Interviewer: The starting design is a nanobody against an ATPase from Herbidospora.

The target sequence is: MAFPDRIERTVHIGRPQEQVWAAITTAEGLGTWFGEAAEGEVKVGGTVELSWQSGDTARLRVERLDPQSVFAYSWHIYGLPESDPRRTYVEFTLTPDAEGTSLTVVETGFAQLDHDEHAKAFDGNTRGWKHELDELVAYVHG

The nanobody sequence is: DVQLQESGGGLVQAGGSLRLSCAASGSFDDFLTVGWWRQAPGKEREFVARIRVFEPPELADSVKGRFTISIDSAENTLALQMNRLKPEDTAVYYCFAFDFRDYWGQGTQVTVSS

Folding the sequences together gives this model.
């Protein structure tokens, strides 16, 4: 049986699309709700480095930036060596509604992994998105 | 919300051994990384040992061959076995876990006398 390639999670944020967009596309936002710090510029082809107090880092390569609509990046799969070329692709889509903004995150590329790698990465990132989207909602409501 | 609690610290003579344990409110097997860091007086917090997904245990060069890190899944504890301790190993030792959010314990003091 094939293992899932795709994580998808949607949250509703009771704030205007512009505020949600700023939270996910600025270093200030990314370094608050996602990482504990962020450096770099959010621009297509650019790199944003997230960091945590543990010394862990994540390097996001910005792939798509459609204002107030789509933000996407690729990154290394956590735990693999930095020389490993495998990446997953993360896409945020914002959809305005009468009471705020619907934000959907999709991460794809997990089918690249061997059985044991897949279970750890897929389940870990699924739990990670649950936590991070809760933090995003809290940050925006602030 | 994950709670981490260290135990096993104390005073020990150089050359001695200590075993630190960390208990968690969630399963250690569910994190992307678990590990131990330490902070000596007047120094930055530094890496000691970790277990990342997909990787064998990793030790800092300064403790390689003397320290061992392990997870006891049945007891749900993270352990750091510290052998041949040196005065420079004196520090507060922190348990940590990571799932794109850092979780830290309160720390346990290890003091190694000459």
């Amino acid at each position: 049986m094939a293992f899932p390639d795709r994580i998808e999670r949607t949250v509703h944020i009771g704030r205007p699309q512009e505020q949600v967009w700023a939270a996910i596309t600025t270093a200030e936002g990314l370094g608050t709700w996602f990482g504990e710090a962020a450096e770099g510029e959010v621009k297509v082809g650019g790199t944003v480095e997230l960091s945590w107090q543990s010394g862990d880092t994540a390097r996001l390569r910005v792939e798509r930036l459609d204002p107030q609509s789509v933000f996407a990046y690729s990154w290394h799969i956590y735990g693999l060596p930095e020389s490993d070329p495998r990446r997953t692709y993360v896409e945020f889509t914002l959809t305005p509604d009468a009471e705020g903004t619907s934000l959907t995150v999709v991460e794809t590329g997990f089918a690249q992994l061997d059985h044991d790698e897949h279970a750890k990465a897929f389940d870990g990132n699924t739990r990670g998105w649950k936590h991070e989207l809760d933090e995003l909602v809290a940050y925006v409501h602030g | 919300d994950v709670q981490l609690q260290e135990s096993g610290g104390g005073l020990v003579q150089a050359g001695g051994s200590l075993r630190l344990s960390c208990a968690a409110s969630g399963s250690f097997d569910d994190f992307l990384t678990v590990g131990w860091w330490r902070q000596a007086p007047g120094k930055e917090r530094e890496f000691v040992a970790r277990i990342r997904v997909f990787e064998p245990p990793e030790l800092a060069d300064s403790v390689k061959g003397r320290f061992t890190i392990s997870i006891d899944s049945a007891e749900n504890t993270l352990a750091l076995q510290m052998n041949r301790l040196k005065p420079e190993d004196t520090a507060v030792y922190y348990c940590f876990a990571f799932d794109f959010r850092d979780y830290w314990g309160q720390g346990t003091q290890v003091t190694v006398s000459s």

How does it sit on the target?

Designer: All three CDR loops take part. With residues numbered sequentially, not by an antibody scheme, CDR1 meets target Tyr78, Lys120 and Arg127, while CDR2 lies against target Gly79, Leu80, Glu117 and Lys120. In CDR3, Phe98 and Phe100 rest on a surface that includes target Trp52, Trp75 and Tyr78, and Arg101 forms a salt bridge with target Glu135. Framework tryptophans lean on target Ser54. Every structure and effect here comes from computational prediction, with no confirmation by experiment.

Interviewer: What does the binder mutation D99L do?

Designer: Asp99, in CDR3, has no stable contact with the target. With leucine, predicted binding is improved, and this design becomes the baseline, the best so far on which trials are built. Leu99 lies against target Gly124, Arg127, Gly128 and His131. The glycines probably leave an open patch of helix that a nonpolar side chain can cover.

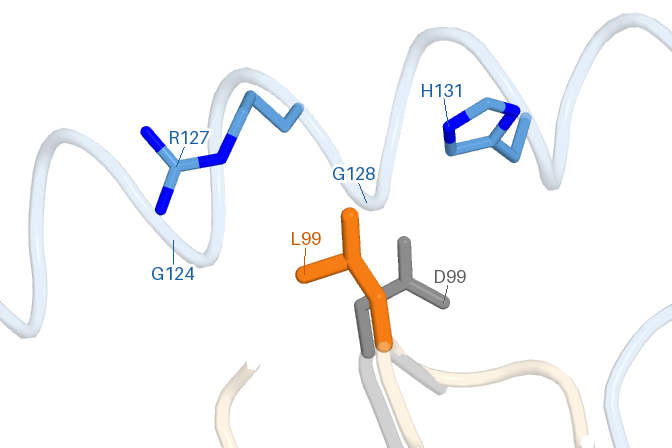
D99L, with the old side chain in gray, the new one in orange, and target Gly124, Arg127, Gly128 and His131 in blue. Each close-up shows one of several predicted models, with close polar atoms joined by dashes; the text goes by what most predictions agree on, which may be fewer bonds.

Interviewer: And D102S, in the same loop?

Designer: Asp102 hydrogen-bonds to target Gln53 and Ser54 and touches Trp52, though it sits near the target's negatively charged Glu36. Serine scores below the baseline, so aspartate stays. Ser102 only grazes those residues, which suggests that the lost contact outweighs any relief from charge repulsion.

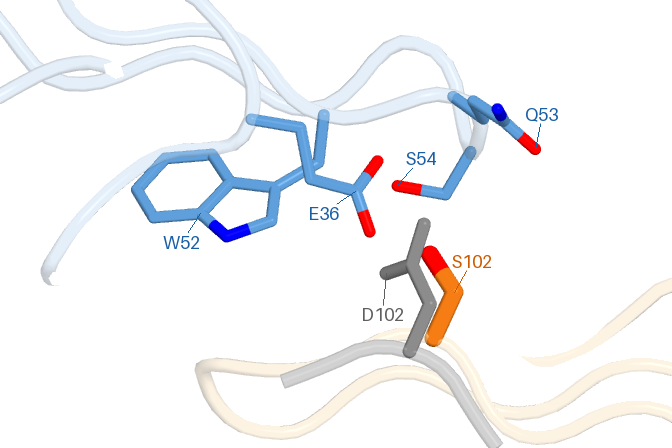
D102S beside target Glu36, Trp52, Gln53 and Ser54.

Interviewer: What happens with L32F in CDR1?

Designer: Leu32 rests on target Tyr78. The mutation is predicted to be beneficial and is carried forward. Phe32 keeps that contact and also reaches target Gly124, so the larger ring seems to bridge the target's loop and its neighboring helix.

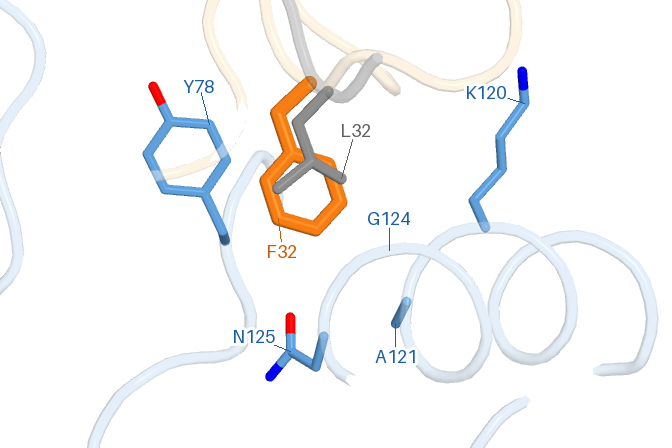
L32F with target Tyr78, Lys120, Ala121, Gly124 and Asn125.

Interviewer: How does F32W compare?

Designer: It replaces the phenyl ring lying between target Tyr78 and Gly124. Predicted binding is reduced, and Phe32 remains. Tryptophan holds both contacts and adds target Asn125, but binder Phe100 shifts off target Trp52 and Tyr78. The extra bulk may disturb the seating of CDR3.

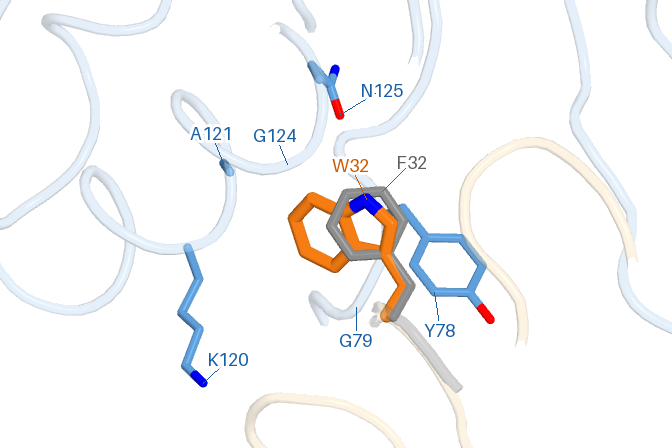
F32W among target Tyr78, Gly124 and Asn125.

Interviewer: What about Y103F?

Designer: Tyr103, in CDR3, only brushes target His131. The trial is predicted to be neutral, and the baseline keeps tyrosine. Phenylalanine makes the same faint contact, so the hydroxyl appears to contribute little at this edge of the interface.

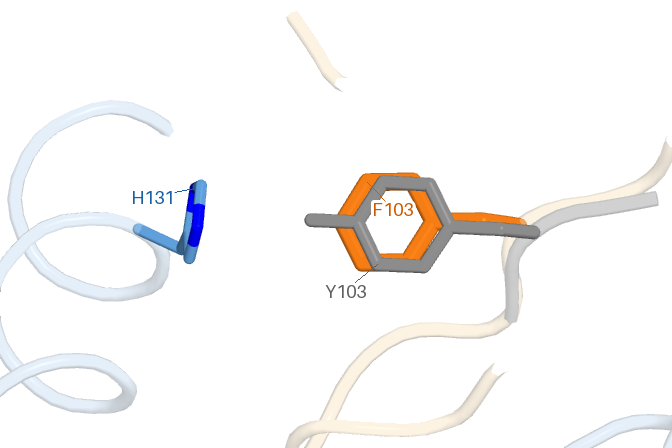
Y103F near target His131.

Interviewer: How does F98R fare?

Designer: Phe98 in CDR3 sits against target Trp52, Asp56 and Tyr78. Arginine scores far below the baseline and is dropped. The prediction gives no reliable placement for this variant, so there are no new contacts to interpret. Plausibly, a flexible, charged side chain cannot replace a ring between the target's aromatics, even with an aspartate nearby.

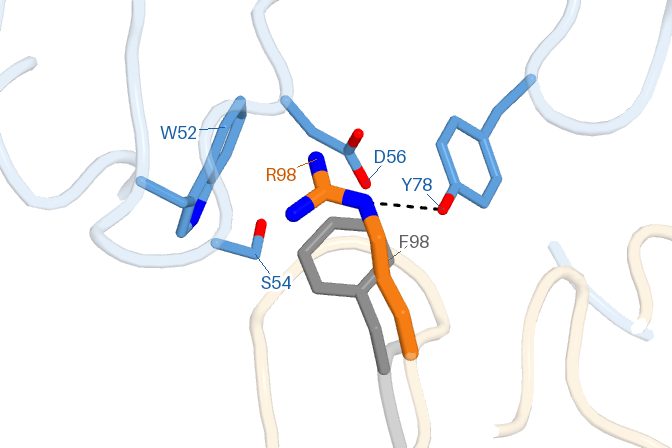
F98R with target Trp52, Ser54, Asp56 and Tyr78.

Interviewer: In CDR2, what does V53N do?

Designer: Val53 touches target Tyr78 and Lys120. Predicted binding is essentially unchanged, so valine stays. Asn53 contacts target Gly79 and hydrogen-bonds to Lys120, while binder Thr33 loses its bond to target Tyr78 and binder Phe54 leaves Lys120. The gains and losses may cancel.

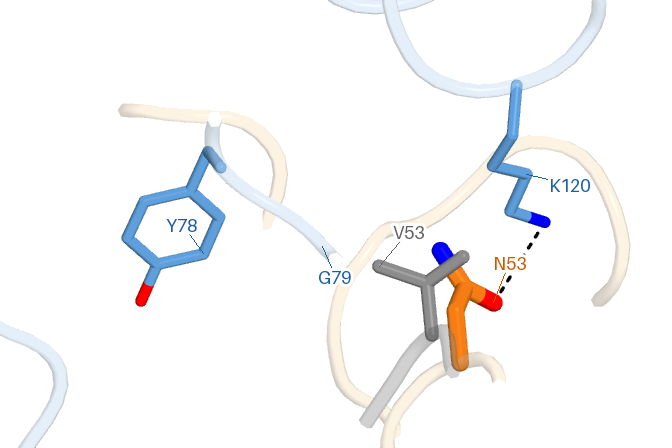
V53N alongside target Tyr78, Gly79 and Lys120.

Interviewer: And the pair T33F/F98W?

Designer: Thr33 in CDR1 hydrogen-bonds to target Asp56 and Tyr78, and binder Phe98 touches both of those and target Trp52. The pair scores about level with the baseline and is not kept. Trp98 retains the same partners, Phe33 trades its hydrogen bonds for packing against Asp56, and binder Arg50 gains a salt bridge to that aspartate. Another aromatic seems tolerable at 98, although opposing effects of the two mutations could be hidden.

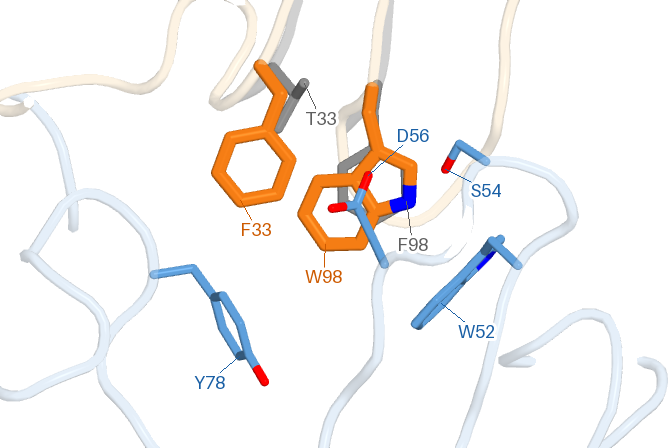
T33F/F98W with target Trp52, Ser54, Asp56 and Tyr78.

Interviewer: What comes of F54L?

Designer: Phe54 in CDR2 covers target Gly79, Leu80, Glu117 and Lys120. Leucine is predicted to be harmless, but brings no gain and is not adopted. It merely skims Gly79 and Glu117, while binder Phe31, Val53 and Trp104 pick up contacts. Either these compensate, or the ring matters less than its footprint suggests.

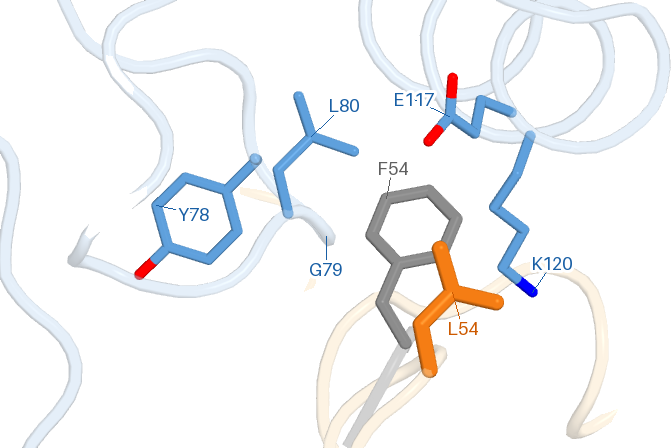
F54L facing target Gly79, Leu80, Glu117 and Lys120.

Interviewer: What is the effect of F32G?

Designer: This removes the binder side chain that spans target Tyr78 and Gly124. It is predicted to be deleterious, so Phe32 is retained. Gly32 makes a backbone hydrogen bond to Tyr78, but the ring's packing is gone, and binder Phe100 again loses target Trp52 and Tyr78. With leucine, tryptophan and glycine all behind phenylalanine, this site appears to select for size and shape.

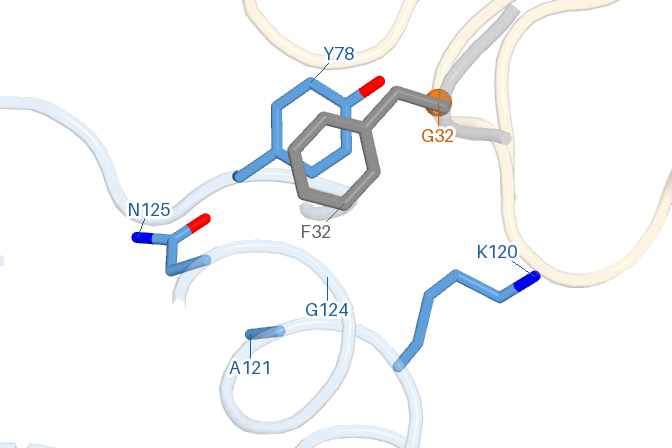
F32G with target Tyr78, Lys120 and Gly124.

Interviewer: How about E55Q?

Designer: Glu55 in CDR2 is only just in contact with target Gly79. Predicted binding is greatly improved, and Gln55 joins the baseline. It hydrogen-bonds to the backbone of Gly79. An amide can donate a hydrogen bond to a backbone carbonyl, which a charged carboxylate cannot, and it costs less to pull out of water. Both may contribute.

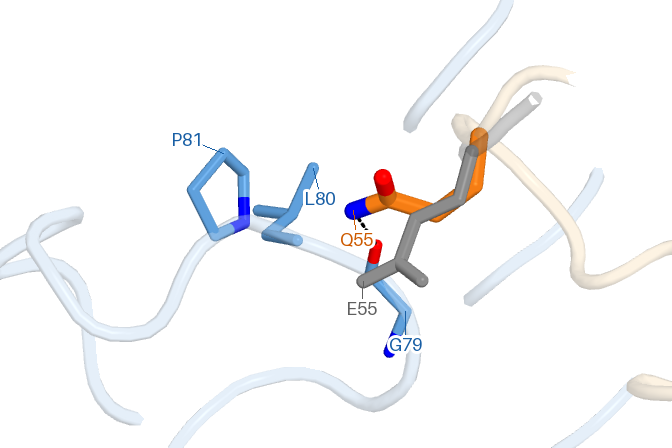
E55Q next to target Gly79, Leu80 and Pro81.

Interviewer: What does T33E do to that baseline?

Designer: Here binder Thr33 hydrogen-bonds to target Tyr78. Glutamate is predicted to be very harmful and is discarded. The bond to Tyr78 survives, but Glu33 lies close to target Asp56, as binder Asp102 now does too. Repulsion among these negative charges is the likely cause.

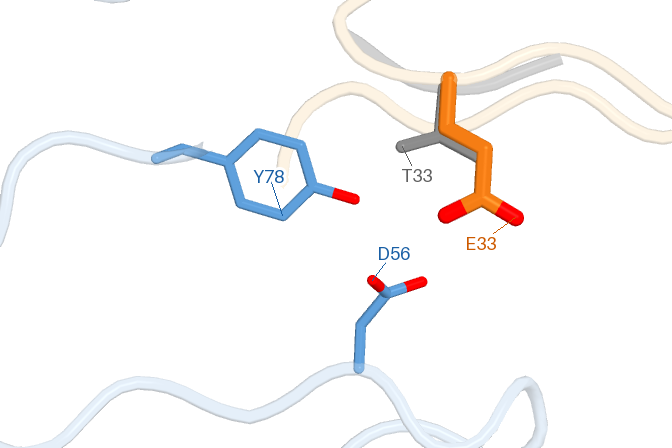
T33E beside target Asp56 and Tyr78.

Interviewer: And D102P?

Designer: Binder Asp102 still hydrogen-bonds to target Gln53 and Ser54, near Glu36. Proline leaves predicted binding about the same and is not carried forward. It gives up those bonds but presses against target Trp52 and removes the charge. Serine also removes the charge yet makes little contact, so proline's packing may be what makes up the difference.

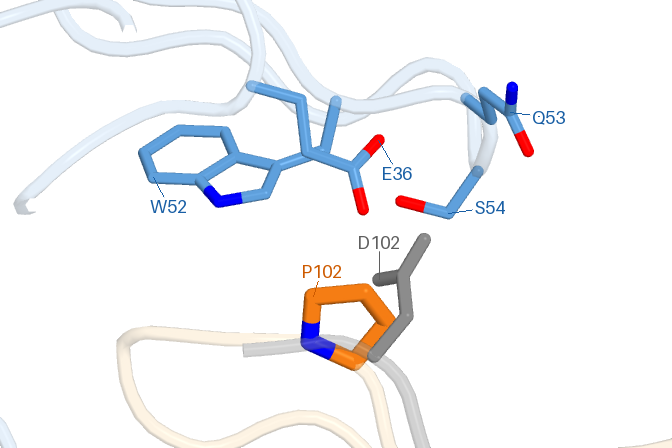
D102P with target Glu36, Trp52, Gln53 and Ser54.

Interviewer: Where does L99I land?

Designer: In this baseline, binder Leu99 contacts target Gly124 and Arg127. Isoleucine scores below it, so leucine stays. Ile99 touches Gly124 but no longer Arg127. The two side chains are equal in size and both nonpolar, so branching nearer the backbone probably fits this helix surface less well.

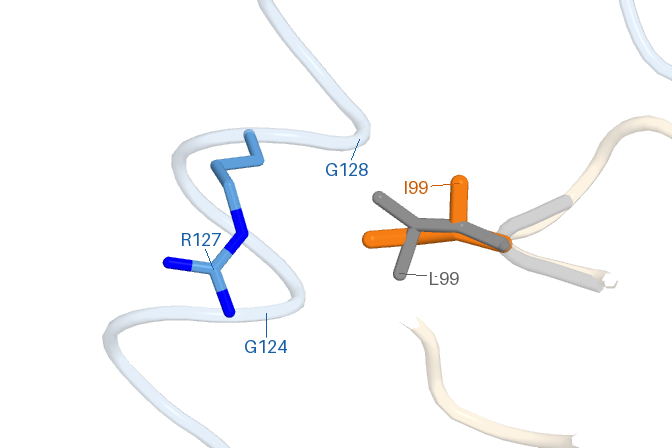
L99I against target Gly124, Arg127 and Gly128.

Interviewer: What happens with T33S/R52I?

Designer: Binder Thr33 hydrogen-bonds to target Tyr78, while Arg52 in CDR2 leans on that tyrosine and forms a salt bridge with target Asp56. Together the mutations are predicted to be helpful, and both enter the baseline. Ser33 hydrogen-bonds to Asp56, Ile52 lies on target Tyr78 and Gly79, and framework Trp37 and Arg45 gain bonds to the target backbone. The polar and nonpolar roles may be better divided this way, but neither mutation can be credited alone.

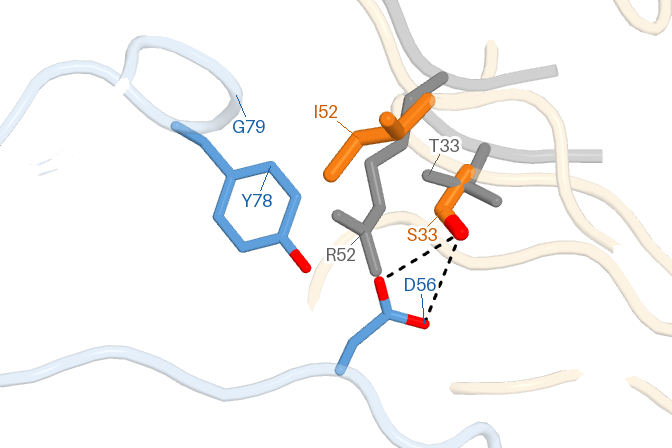
T33S/R52I with target Asp56, Tyr78 and Gly79.

Interviewer: How does D102N fare?

Designer: Binder Asp102 bonds to the backbone of target Gln53 and Ser54, still close to Glu36. Asparagine is predicted to be neutral, and the baseline stands. It preserves those bonds and adds one to the Ser54 side chain. Since removing the charge brings no clear gain, repulsion from Glu36 seems minor.

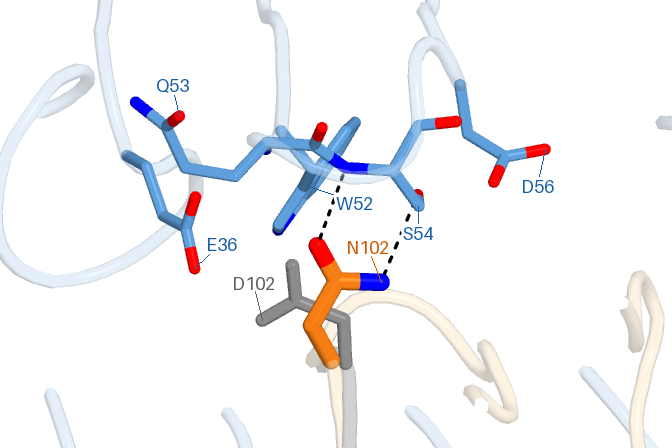
D102N near target Glu36, Trp52, Gln53, Ser54 and Asp56.

Interviewer: Which design is best overall?

Designer: The one carrying L32F/T33S/R52I/E55Q/D99L. It scores far above the starting design, and its interface is predicted with confidence.

Its sequence is: DVQLQESGGGLVQAGGSLRLSCAASGSFDDFFSVGWWRQAPGKEREFVARIIVFQPPELADSVKGRFTISIDSAENTLALQMNRLKPEDTAVYYCFAFLFRDYWGQGTQVTVSS

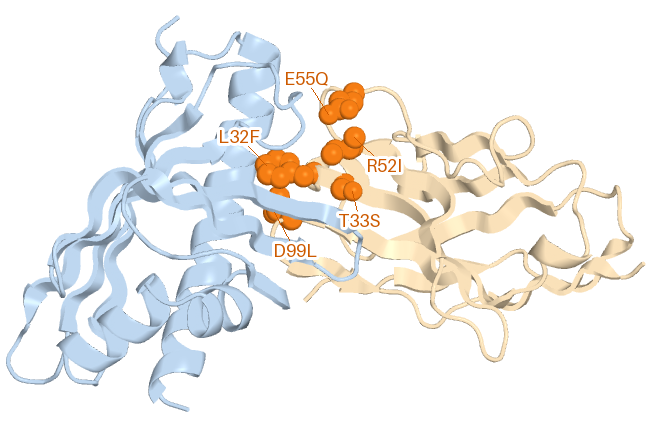
The whole final complex, with the target in pale blue, the binder in pale orange and the side chains that differ from the start as orange spheres.

Interviewer: So what does this target want from a binder?

Designer: The predictions favor well-fitted nonpolar side chains around target Trp52, Tyr78 and the helix bearing Gly124. On the binder, that means phenylalanine at 32, an aromatic ring at 98 and leucine at 99. Binder Phe100 shares this core and Arg101 pairs with target Glu135, though no trial tests either.

Around the core, they favor uncharged partners: glutamine at 55 for the backbone of target Gly79, and serine at 33 together with isoleucine at 52 for target Asp56 and Tyr78. Binder position 102 accepts aspartate, asparagine or proline, each of which stays in contact with the target's Trp52 to Ser54 stretch. Positions 53, 54 and 103 tolerate the substitutions tried.

They disfavor glutamate at 33 beside target Asp56, and arginine at 98, most strongly. Tryptophan or glycine at 32, isoleucine at 99 and serine at 102 also reduce predicted binding.